Mutating a nanobody against ribonuclease VapC

The target was ribonuclease VapC: MVKALFDTNILIDYLGGVESARTELGRYDYRAISTISWMEVLVGTSSHDEAAMRAWLSSFDVIALDEAVANRAVTIRQERRIRLPDAIVWASAQVNGLLLVSRNTKDFPATEPGVRVPYQI

The starting nanobody, numbered sequentially along its chain, was: QVQLQESGGGSVQAGGSLRLSCVASGSSILFARTDWYRQAPGKQRELVAGISFLGYTRYGDFVKGRFTISRDNAKNTVYLQMDSLKPEDTAVYYCAAEDILNFPDDETYWGHGTQVTVSS

Backbone model:
């Protein structure tokens, strides 16, 4: 069973009605997100929707920004010069042996092991 | 339990306008999308318009700019403004919503439908 961690852009696509995002999320029995993605979705959520959005986000395994993830994110940032939030997303997937699913090909090239670029908009 | 109630249907002459409403009621709900479908006698149900949680809209090809979907979150209501109506638009119009919290179990809620009749 492939276990996936979704970048924020996949979550936003689903909330925006993108059918390919809906299909991609449905591929996996185990779905994770980083603490970064959790925060990014909630920052954009109105107070009216907050309780329901928190319930939906808790349906994912939310990977904590613990010491292992933080240390790996530092290394990623140093080696690849990607922004620290994206480094934390990638580190969350790597430390936990998860497939990183994202449309961000600039920071997460499809040629990298453990990176999946599922569709284009 | 979630319930969807359509209103605003009726009879109108070709070239006229109608505004349909879909009101959602029930406990805490979050819809990933809300759609209008229609079904004419002897035909399959077809998508008319949809609006996503973030407000992005989509339309069936036959709409050709004549209909507009919109949402009022404060009233838990989605609207379909139908202008330049044609006899071909005669159908029962259904509101449908996908609750984000039931994904991937894919439970779609449906209203009972509202009749739209467009005479020549």
């Amino acid at each position: 069973m492939v276990k996936a961690l979704f970048d924020t852009n996949i979550l936003i696509d689903y909330l925006g009605g993108v059918e390919s995002a809906r299909t991609e999320l449905g591929r996996y029995d185990y779905r994770a997100i980083s603490t970064i993605s959790w925060m990014e979705v909630l920052v954009g959520t109105s107070s009216h929707d907050e309780a329901a959005m928190r319930a939906w986000l808790s349906s994912f395994d939310v990977i904590a920004l613990d010491e292992a993830v933080a240390n790996r994110a530092v290394t990623i940032r140093q080696e690849r010069r990607i922004r620290l939030p994206d480094a934390i997303v990638w580190a969350s997937a790597q430390v936990n042996g998860l497939l990183l699913v994202s449309r961000n090909t600039k920071d997460f090239p499809a040629t990298e092991p453990g990176v999946r670029v599922p569709y284009q908009i | 339990q979630v319930q969807l109630q359509e209103s605003g249907g009726g009879s109108v002459q070709a070239g006229g306008s109608l505004r349909l409403s879909c009101v959602a009621s029930g406990s805490s709900i979050l819809f990933a999308r809300t759609d209008w479908y229609r079904q004419a006698p002897g035909k399959q149900r077809e998508l008319v318009a949809g609006i996503s949680f973030l407000g992005y809209t989509r339309y069936g090809d036959f709409v050709k700019g004549r209909f507009t979907i919109s949402r009022d979150n404060a009233k838990n209501t989605v609207y379909l403004q139908m202008d330049s109506l044609k006899p071909e638009d005669t159908a029962v119009y259904y509101c449908a919503a996908e609750d984000i919290l039931n994904f991937p179990d894919d439970e779609t809620y449906w209203g009972h439908g509202t009749q739209v009749t467009v005479s020549s």

All structures and binding effects here were computed rather than measured.

Following p.Ala32Val, the binder was predicted to hold the target more tightly. Ala32, in CDR1, had rested against the target's Tyr14, and valine kept that contact with a larger, branched side chain. The extra nonpolar surface probably filled the space beside the ring better, even though the binder's Leu30 lost touch with target Met53. This mutant became the running best.

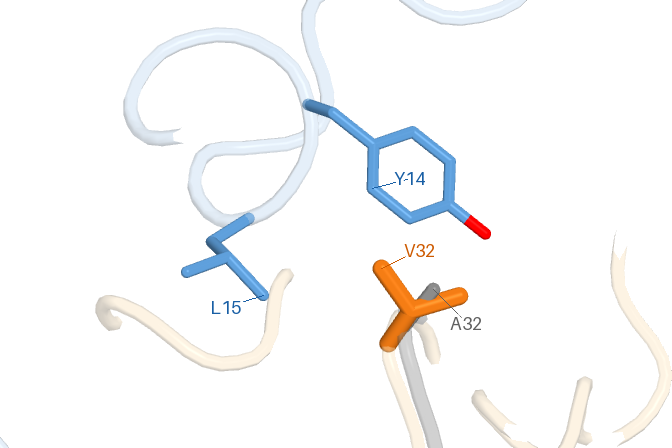
The site of p.Ala32Val, with the old side chain in gray, the new one in orange, and target Tyr14 and Leu15 in blue. In every panel, a dashed line is a polar contact in that particular model; some don't hold up in repeat predictions, and the text doesn't count them.

The computed outcome of p.Phe53Asn, in CDR2, was a loss of binding. Phe53 had lain against target Leu15, Asp49 and Met53 and made a backbone-to-backbone hydrogen bond with Leu15. Asparagine only grazed those residues, and both it and its neighbor Leu54 lost their backbone bonds to Leu15. A small polar side chain seemed unable to keep the loop seated, and new contacts elsewhere did not compensate. Phe53 stayed.

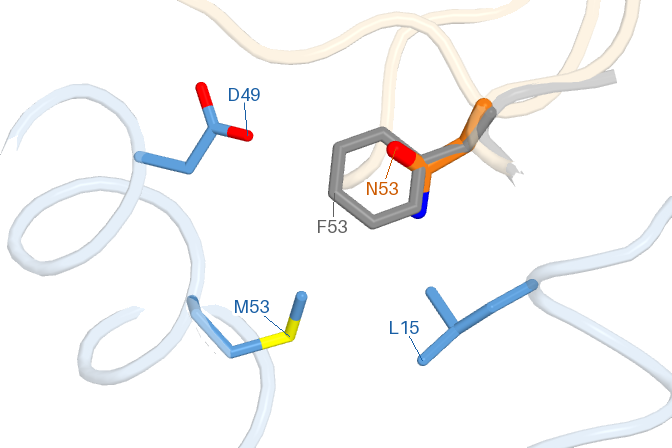
The site of p.Phe53Asn, with target Leu15, Asp49 and Met53.

According to the prediction, p.Arg33Pro left the nanobody binding far less tightly. Arg33, in CDR1, had formed a salt bridge with target Glu19 while sitting near the like charge of target Arg22. The mutant could not be placed reliably on the target, so there were no new contacts to compare. Losing the long charged side chain may have mattered, as may proline's restriction of the backbone. The mutation was dropped.

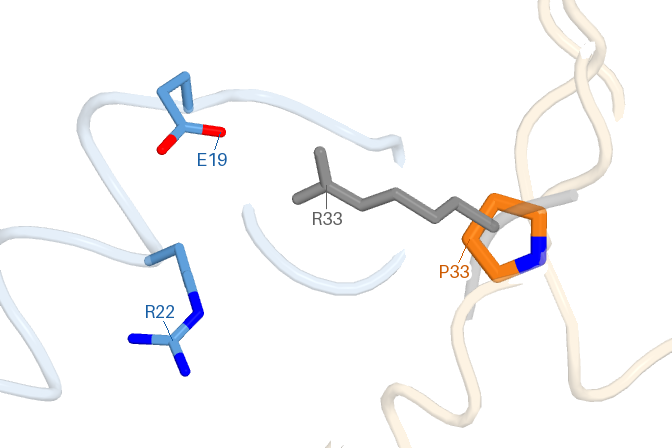
The site of p.Arg33Pro, with target Glu19 and Arg22.

After p.Ile100Leu, in CDR3, the binder was expected to bind less tightly. Isoleucine had nestled against target Tyr14 and Trp56, and leucine kept those partners while adding Leu15, so the contacts alone did not explain the loss. Isoleucine branches right next to the backbone, and that shape may have suited the loop better. The running best kept Ile100.

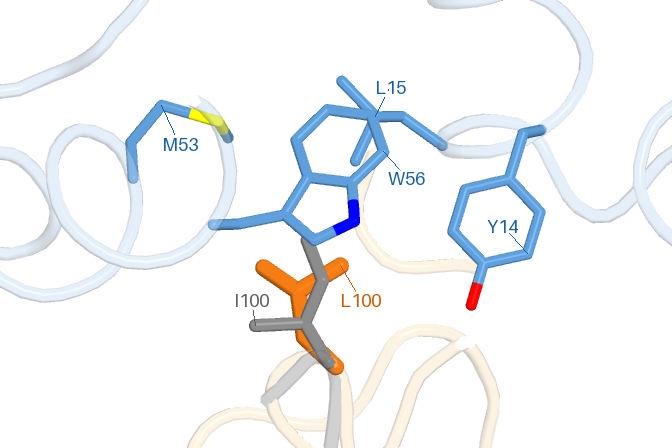
The site of p.Ile100Leu, with target Tyr14, Leu15, Met53 and Trp56.

The modelled result of p.Phe53Leu was no real change in binding. Leucine preserved the backbone hydrogen bond and the packing with target Leu15, but fell short of Asp49 and Met53. Set beside the asparagine mutant, this suggested that a hydrophobic side chain seated on Leu15 did much of the work at this CDR2 position, and that a ring was not essential. With nothing gained, Phe53 was retained.

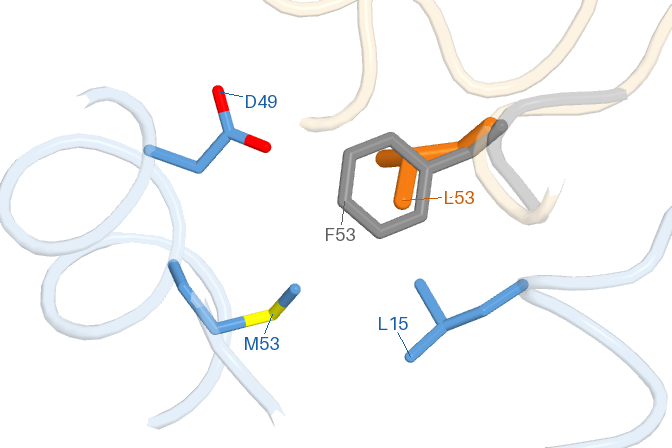
The site of p.Phe53Leu, with target Leu15, Asp49 and Met53.

In the model, p.Phe103Tyr left the binder gripping the target more tightly. The CDR3 phenylalanine had touched target Tyr14, Arg22 and Leu25. Tyrosine held on to these, reached target Arg31 and formed a hydrogen bond with target Trp56, so the added hydroxyl apparently found a polar partner at no cost to the ring's packing.

The surroundings shifted too. The binder's Leu30 regained target Met53, and its Ile100 gained a backbone hydrogen bond to Tyr14 and contact with Leu15. Meanwhile, binder Glu98 lost its salt bridge to Arg22, and binder Leu101 left target Ala55. Tyr103 was carried forward alongside Val32.

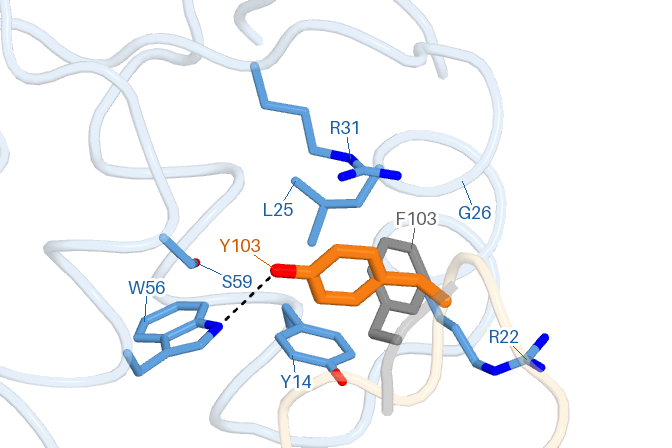
The site of p.Phe103Tyr, with the old binder laid onto the new pose and target residues including Tyr14, Arg22, Leu25, Arg31 and Trp56.

Following p.Tyr56Asn, in the binder's CDR2, predicted binding was weaker. The tyrosine had lain against target Gly16, whereas asparagine made a hydrogen bond to that residue's backbone. Binder Asn102 also lost a backbone hydrogen bond to target Arg22. Glycine leaves a flat stretch of backbone exposed, and covering it with a ring was perhaps worth more than a polar bond that had to compete with water. Tyr56 stayed.

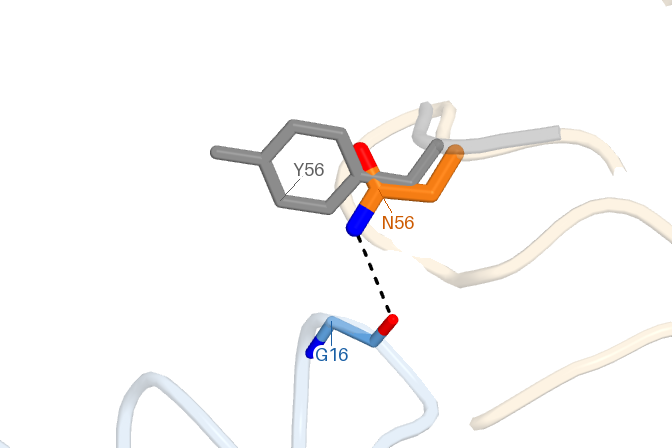
The site of p.Tyr56Asn, with target Gly16.

The predicted outcome of p.Leu101Phe was a gain in binding. In the running best, this CDR3 leucine had touched only target Trp56. Phenylalanine kept that contact and extended to target Ser59, while the binder's Pro104 settled against target Gly26. A broad aromatic side chain plausibly covered the helix surface around the tryptophan more fully. Phe101 joined the running best.

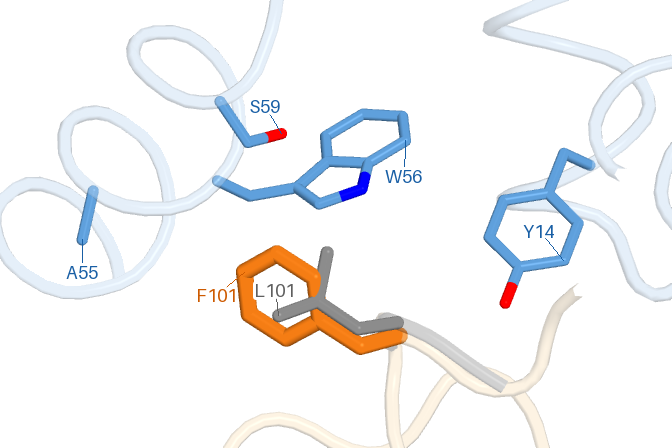
The site of p.Leu101Phe, with target Tyr14, Ala55, Trp56 and Ser59.

By the computed estimate, p.Leu30Ile left the nanobody binding about as tightly as before. Leu30, in CDR1, had contacted Asp49, Ala52 and Met53 along a target helix, and isoleucine kept Ala52 and Met53. Elsewhere, binder Ile100 gained a backbone hydrogen bond to target Trp56 as binder Asn102 lost its own to Arg22. These exchanges appeared to cancel, and Leu30 remained.

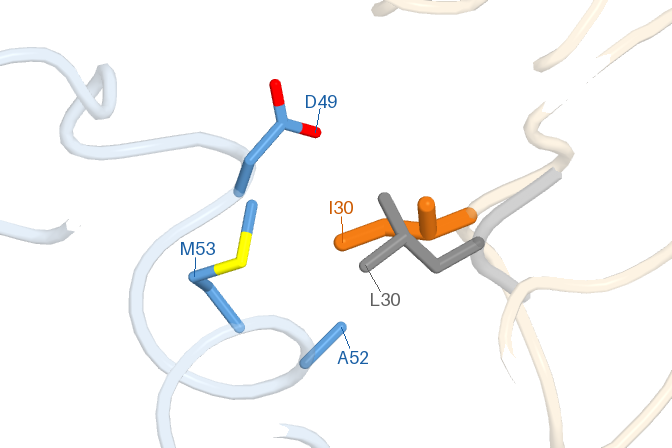
The site of p.Leu30Ile, with target Asp49, Ala52 and Met53.

With p.Tyr103Arg, the binder was predicted to bind far less tightly. Tyr103 had been lodged among target Tyr14, Leu25, Gly26 and Arg31, with its hydrogen bond to Trp56, but arginine found no stable contact. Its CDR3 neighbors suffered as well: Asn102 lost its backbone bond to target Arg22, and Pro104 left Gly26. A flexible cation was probably a poor substitute for a ring in a partly hydrophobic site flanked by target arginines. Gains elsewhere, including the return of binder Glu98's salt bridge, did not rescue it, and Tyr103 was kept.

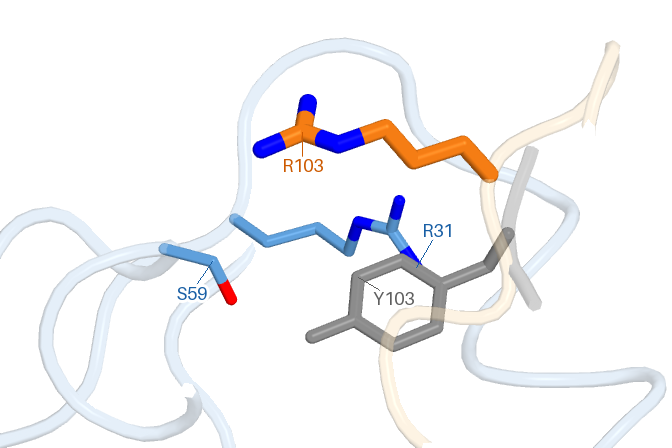
The site of p.Tyr103Arg, with the old binder laid onto the new pose, beside target Arg31 and Ser59.

The modelled outcome of p.Phe53Lys was weaker binding. Lysine retained the backbone bond to target Leu15, still lay against Leu15 and Asp49, and added a salt bridge with Asp49. However, it gave up target Met53, and binder Pro104 lost Gly26. Since leucine had also given up Met53 without a clear penalty, the likelier cost was drawing a charged group partly out of water, which the salt bridge may not have repaid. The mutation was set aside.

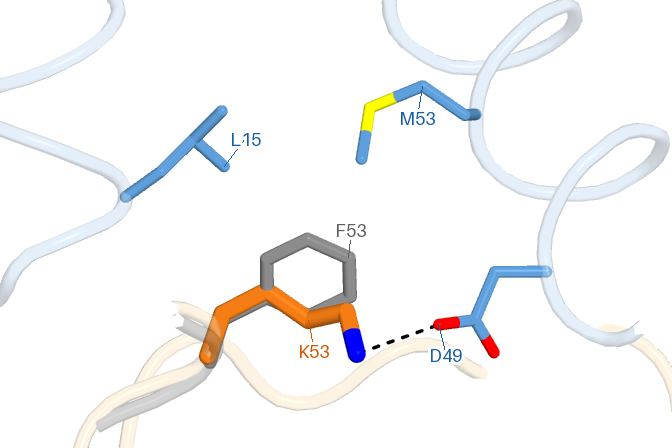
The site of p.Phe53Lys, with target Leu15, Asp49 and Met53.

Judging by the prediction, p.Asn102Phe left the binder holding the target much more weakly. Asn102, in CDR3, had made backbone hydrogen bonds to target Tyr14 and Arg22 and had leaned on Arg22. Phenylalanine made no lasting contact, and binder Val32 lost a contact it had acquired with target Leu15. Asparagine readily adopts backbone shapes that are awkward for most residues, so the bulky replacement may have reshaped the loop. Asn102 stayed.

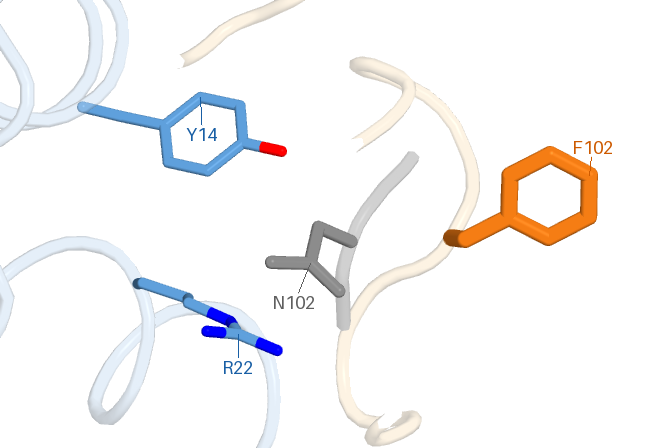
The site of p.Asn102Phe, with target Tyr14 and Arg22.

Following p.Leu30Phe, the binder was expected to bind less tightly. Where leucine had spanned target Asp49, Ala52 and Met53, the larger ring touched only Ala52. The binder's Val32 and Pro104 also lost their contacts with Leu15 and Gly26, respectively. Given that isoleucine had been tolerated, this CDR1 site seemed to fit a medium aliphatic side chain better than a rigid ring. The running best was unchanged.

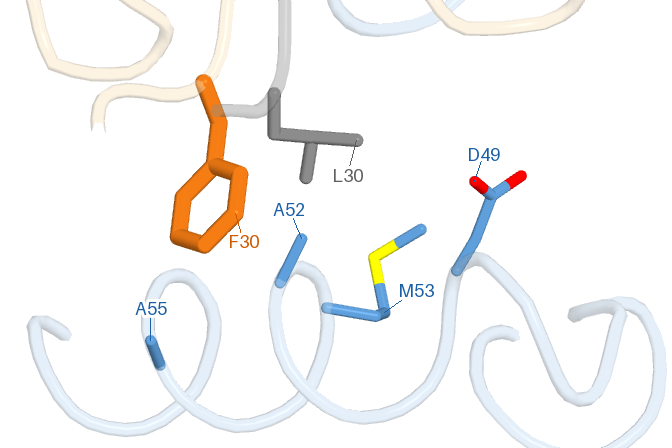
The site of p.Leu30Phe, with target Asp49, Ala52, Met53 and Ala55.

The computed result of p.Ile100Met was a large loss of binding. Local contacts did not account for it, as methionine kept the backbone bond to target Tyr14 and the packing with Leu15 and Trp56, and even added a backbone bond to Trp56. The losses lay elsewhere: binder Leu30 left Met53, Val32 left Leu15, and Asn102 lost its backbone bond to Arg22. As with leucine, removing the branch beside the backbone may have unsettled how CDR3 sat on the target. Ile100 was retained.

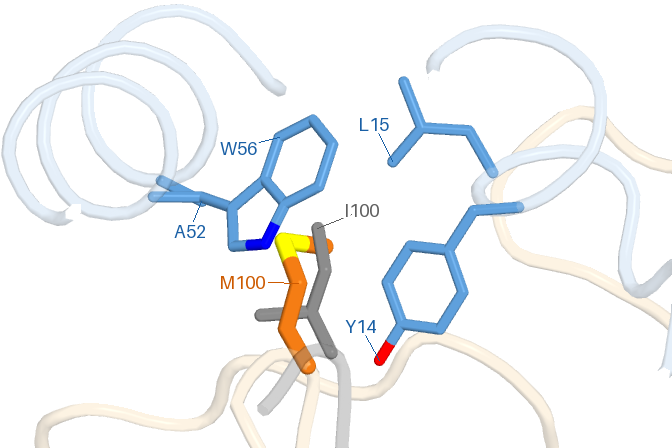
The site of p.Ile100Met, with target Tyr14, Leu15, Ala52 and Trp56.

As modelled, p.Arg33Asn left the nanobody binding far less tightly. By this stage Arg33 no longer paired with target Glu19, and instead donated a hydrogen bond to the backbone of target Gly17. The asparagine mutant had no trustworthy bound position, so any explanation was tentative. Asparagine can also donate hydrogen bonds, but it may have lacked the reach or the charge needed here. Arg33 stayed.

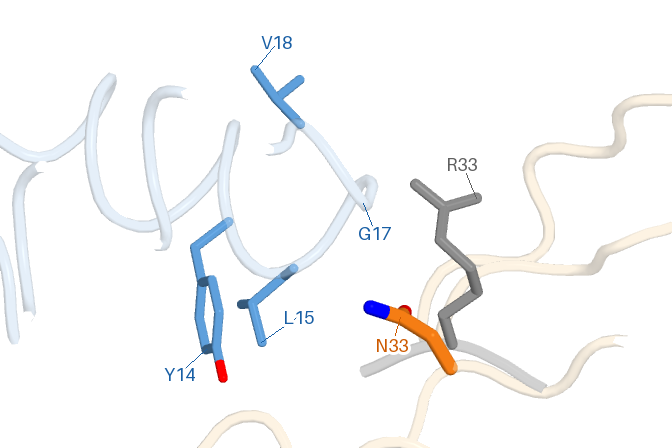
The site of p.Arg33Asn, with the mutant laid onto the earlier design's pose, beside target Tyr14, Leu15, Gly17 and Val18.

After p.Ser52His, predicted binding was much weaker. Ser52, in CDR2, had sat against target Gly16 and hydrogen-bonded to its backbone. With histidine, no dependable arrangement of the complex emerged. Serine can bond to a backbone at very close range, and an imidazole ring probably did not fit in the same gap. The mutation was not kept.

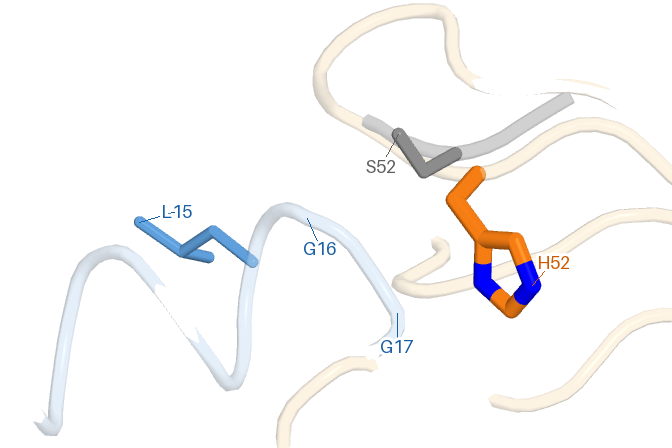
The site of p.Ser52His, with target Leu15, Gly16 and Gly17.

The predicted outcome of p.Phe53Tyr was tighter binding. Tyrosine preserved the backbone bond with target Leu15 and the packing against Leu15, Asp49 and Met53, and it added a hydrogen bond to Asp49. Unlike lysine, it engaged the aspartate while remaining neutral and keeping the hydrophobic ring, which likely explained the gain despite binder Val32 losing contact with Leu15. This mutant became the running best.

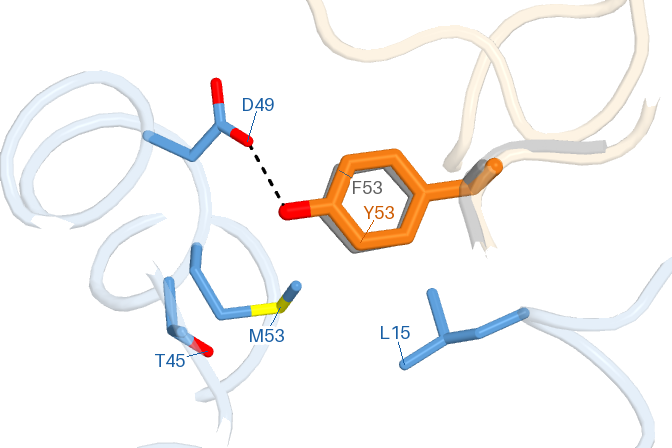
The site of p.Phe53Tyr, with target Leu15, Thr45, Asp49 and Met53.

In the computed complex, p.Arg33Thr left the binder attached far less tightly. Arginine had both lain against target Gly17 and bonded to its backbone, whereas threonine hardly reached it. Binder Asn102 also stopped packing against target Arg22. Together with the proline and asparagine mutants, this pointed to a need for arginine's length or its charged, hydrogen-bonding tip. Arg33 was kept.

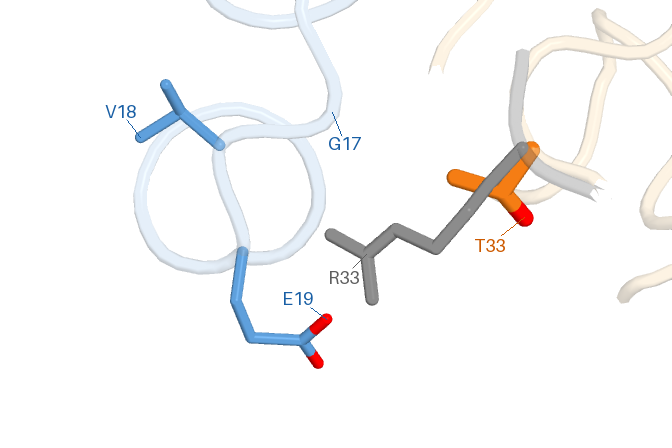
The site of p.Arg33Thr, with target Gly17, Val18 and Glu19.

The best design overall carried p.Ala32Val, p.Phe53Tyr, p.Leu101Phe and p.Phe103Tyr. It was predicted to bind far better than the starting nanobody, with a confidently modelled interface.

Its sequence was: QVQLQESGGGSVQAGGSLRLSCVASGSSILFVRTDWYRQAPGKQRELVAGISYLGYTRYGDFVKGRFTISRDNAKNTVYLQMDSLKPEDTAVYYCAAEDIFNYPDDETYWGHGTQVTVSS

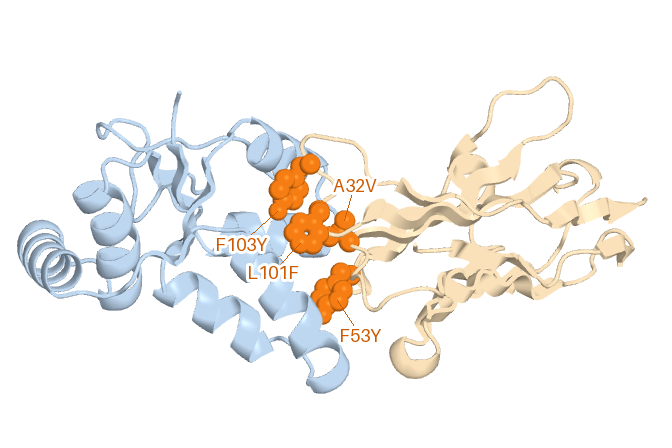
The whole final complex, with the target in pale blue, the binder in pale orange, and the side chains that differ from the start as orange spheres.

Taken together, the predictions favored a binder that fitted closely along the target's Tyr14 to Gly17 segment and covered the nearby helix from Asp49 to Trp56. On the first segment, they favored a long arginine at binder position 33 to reach Gly17, a small serine at 52 to bond with Gly16, and an aromatic ring at 56 to cover it. Backbone hydrogen bonds tied binder Tyr53 and Leu54 to Leu15, and binder Asp99, Ile100 and Asn102 to Tyr14. Isoleucine at 100 and asparagine at 102 did better than the replacements tried.

Around that core, the predictions favored modest enlargements that preserved the residue's existing packing: valine at binder position 32 against Tyr14, phenylalanine at 101 against Trp56, and tyrosines at 53 and 103, which added hydrogen bonds to target Asp49 and Trp56, respectively. Position 30 suited leucine or isoleucine. The predictions disfavored positive charge at 53 or 103, asparagine in place of the rings at 53 or 56, bulky rings at 30, 52 or 102, leucine or methionine at 100, and shorter residues at 33. A new polar bond accompanied better predicted binding when the ring beneath it was kept, but not when the ring was traded away for it.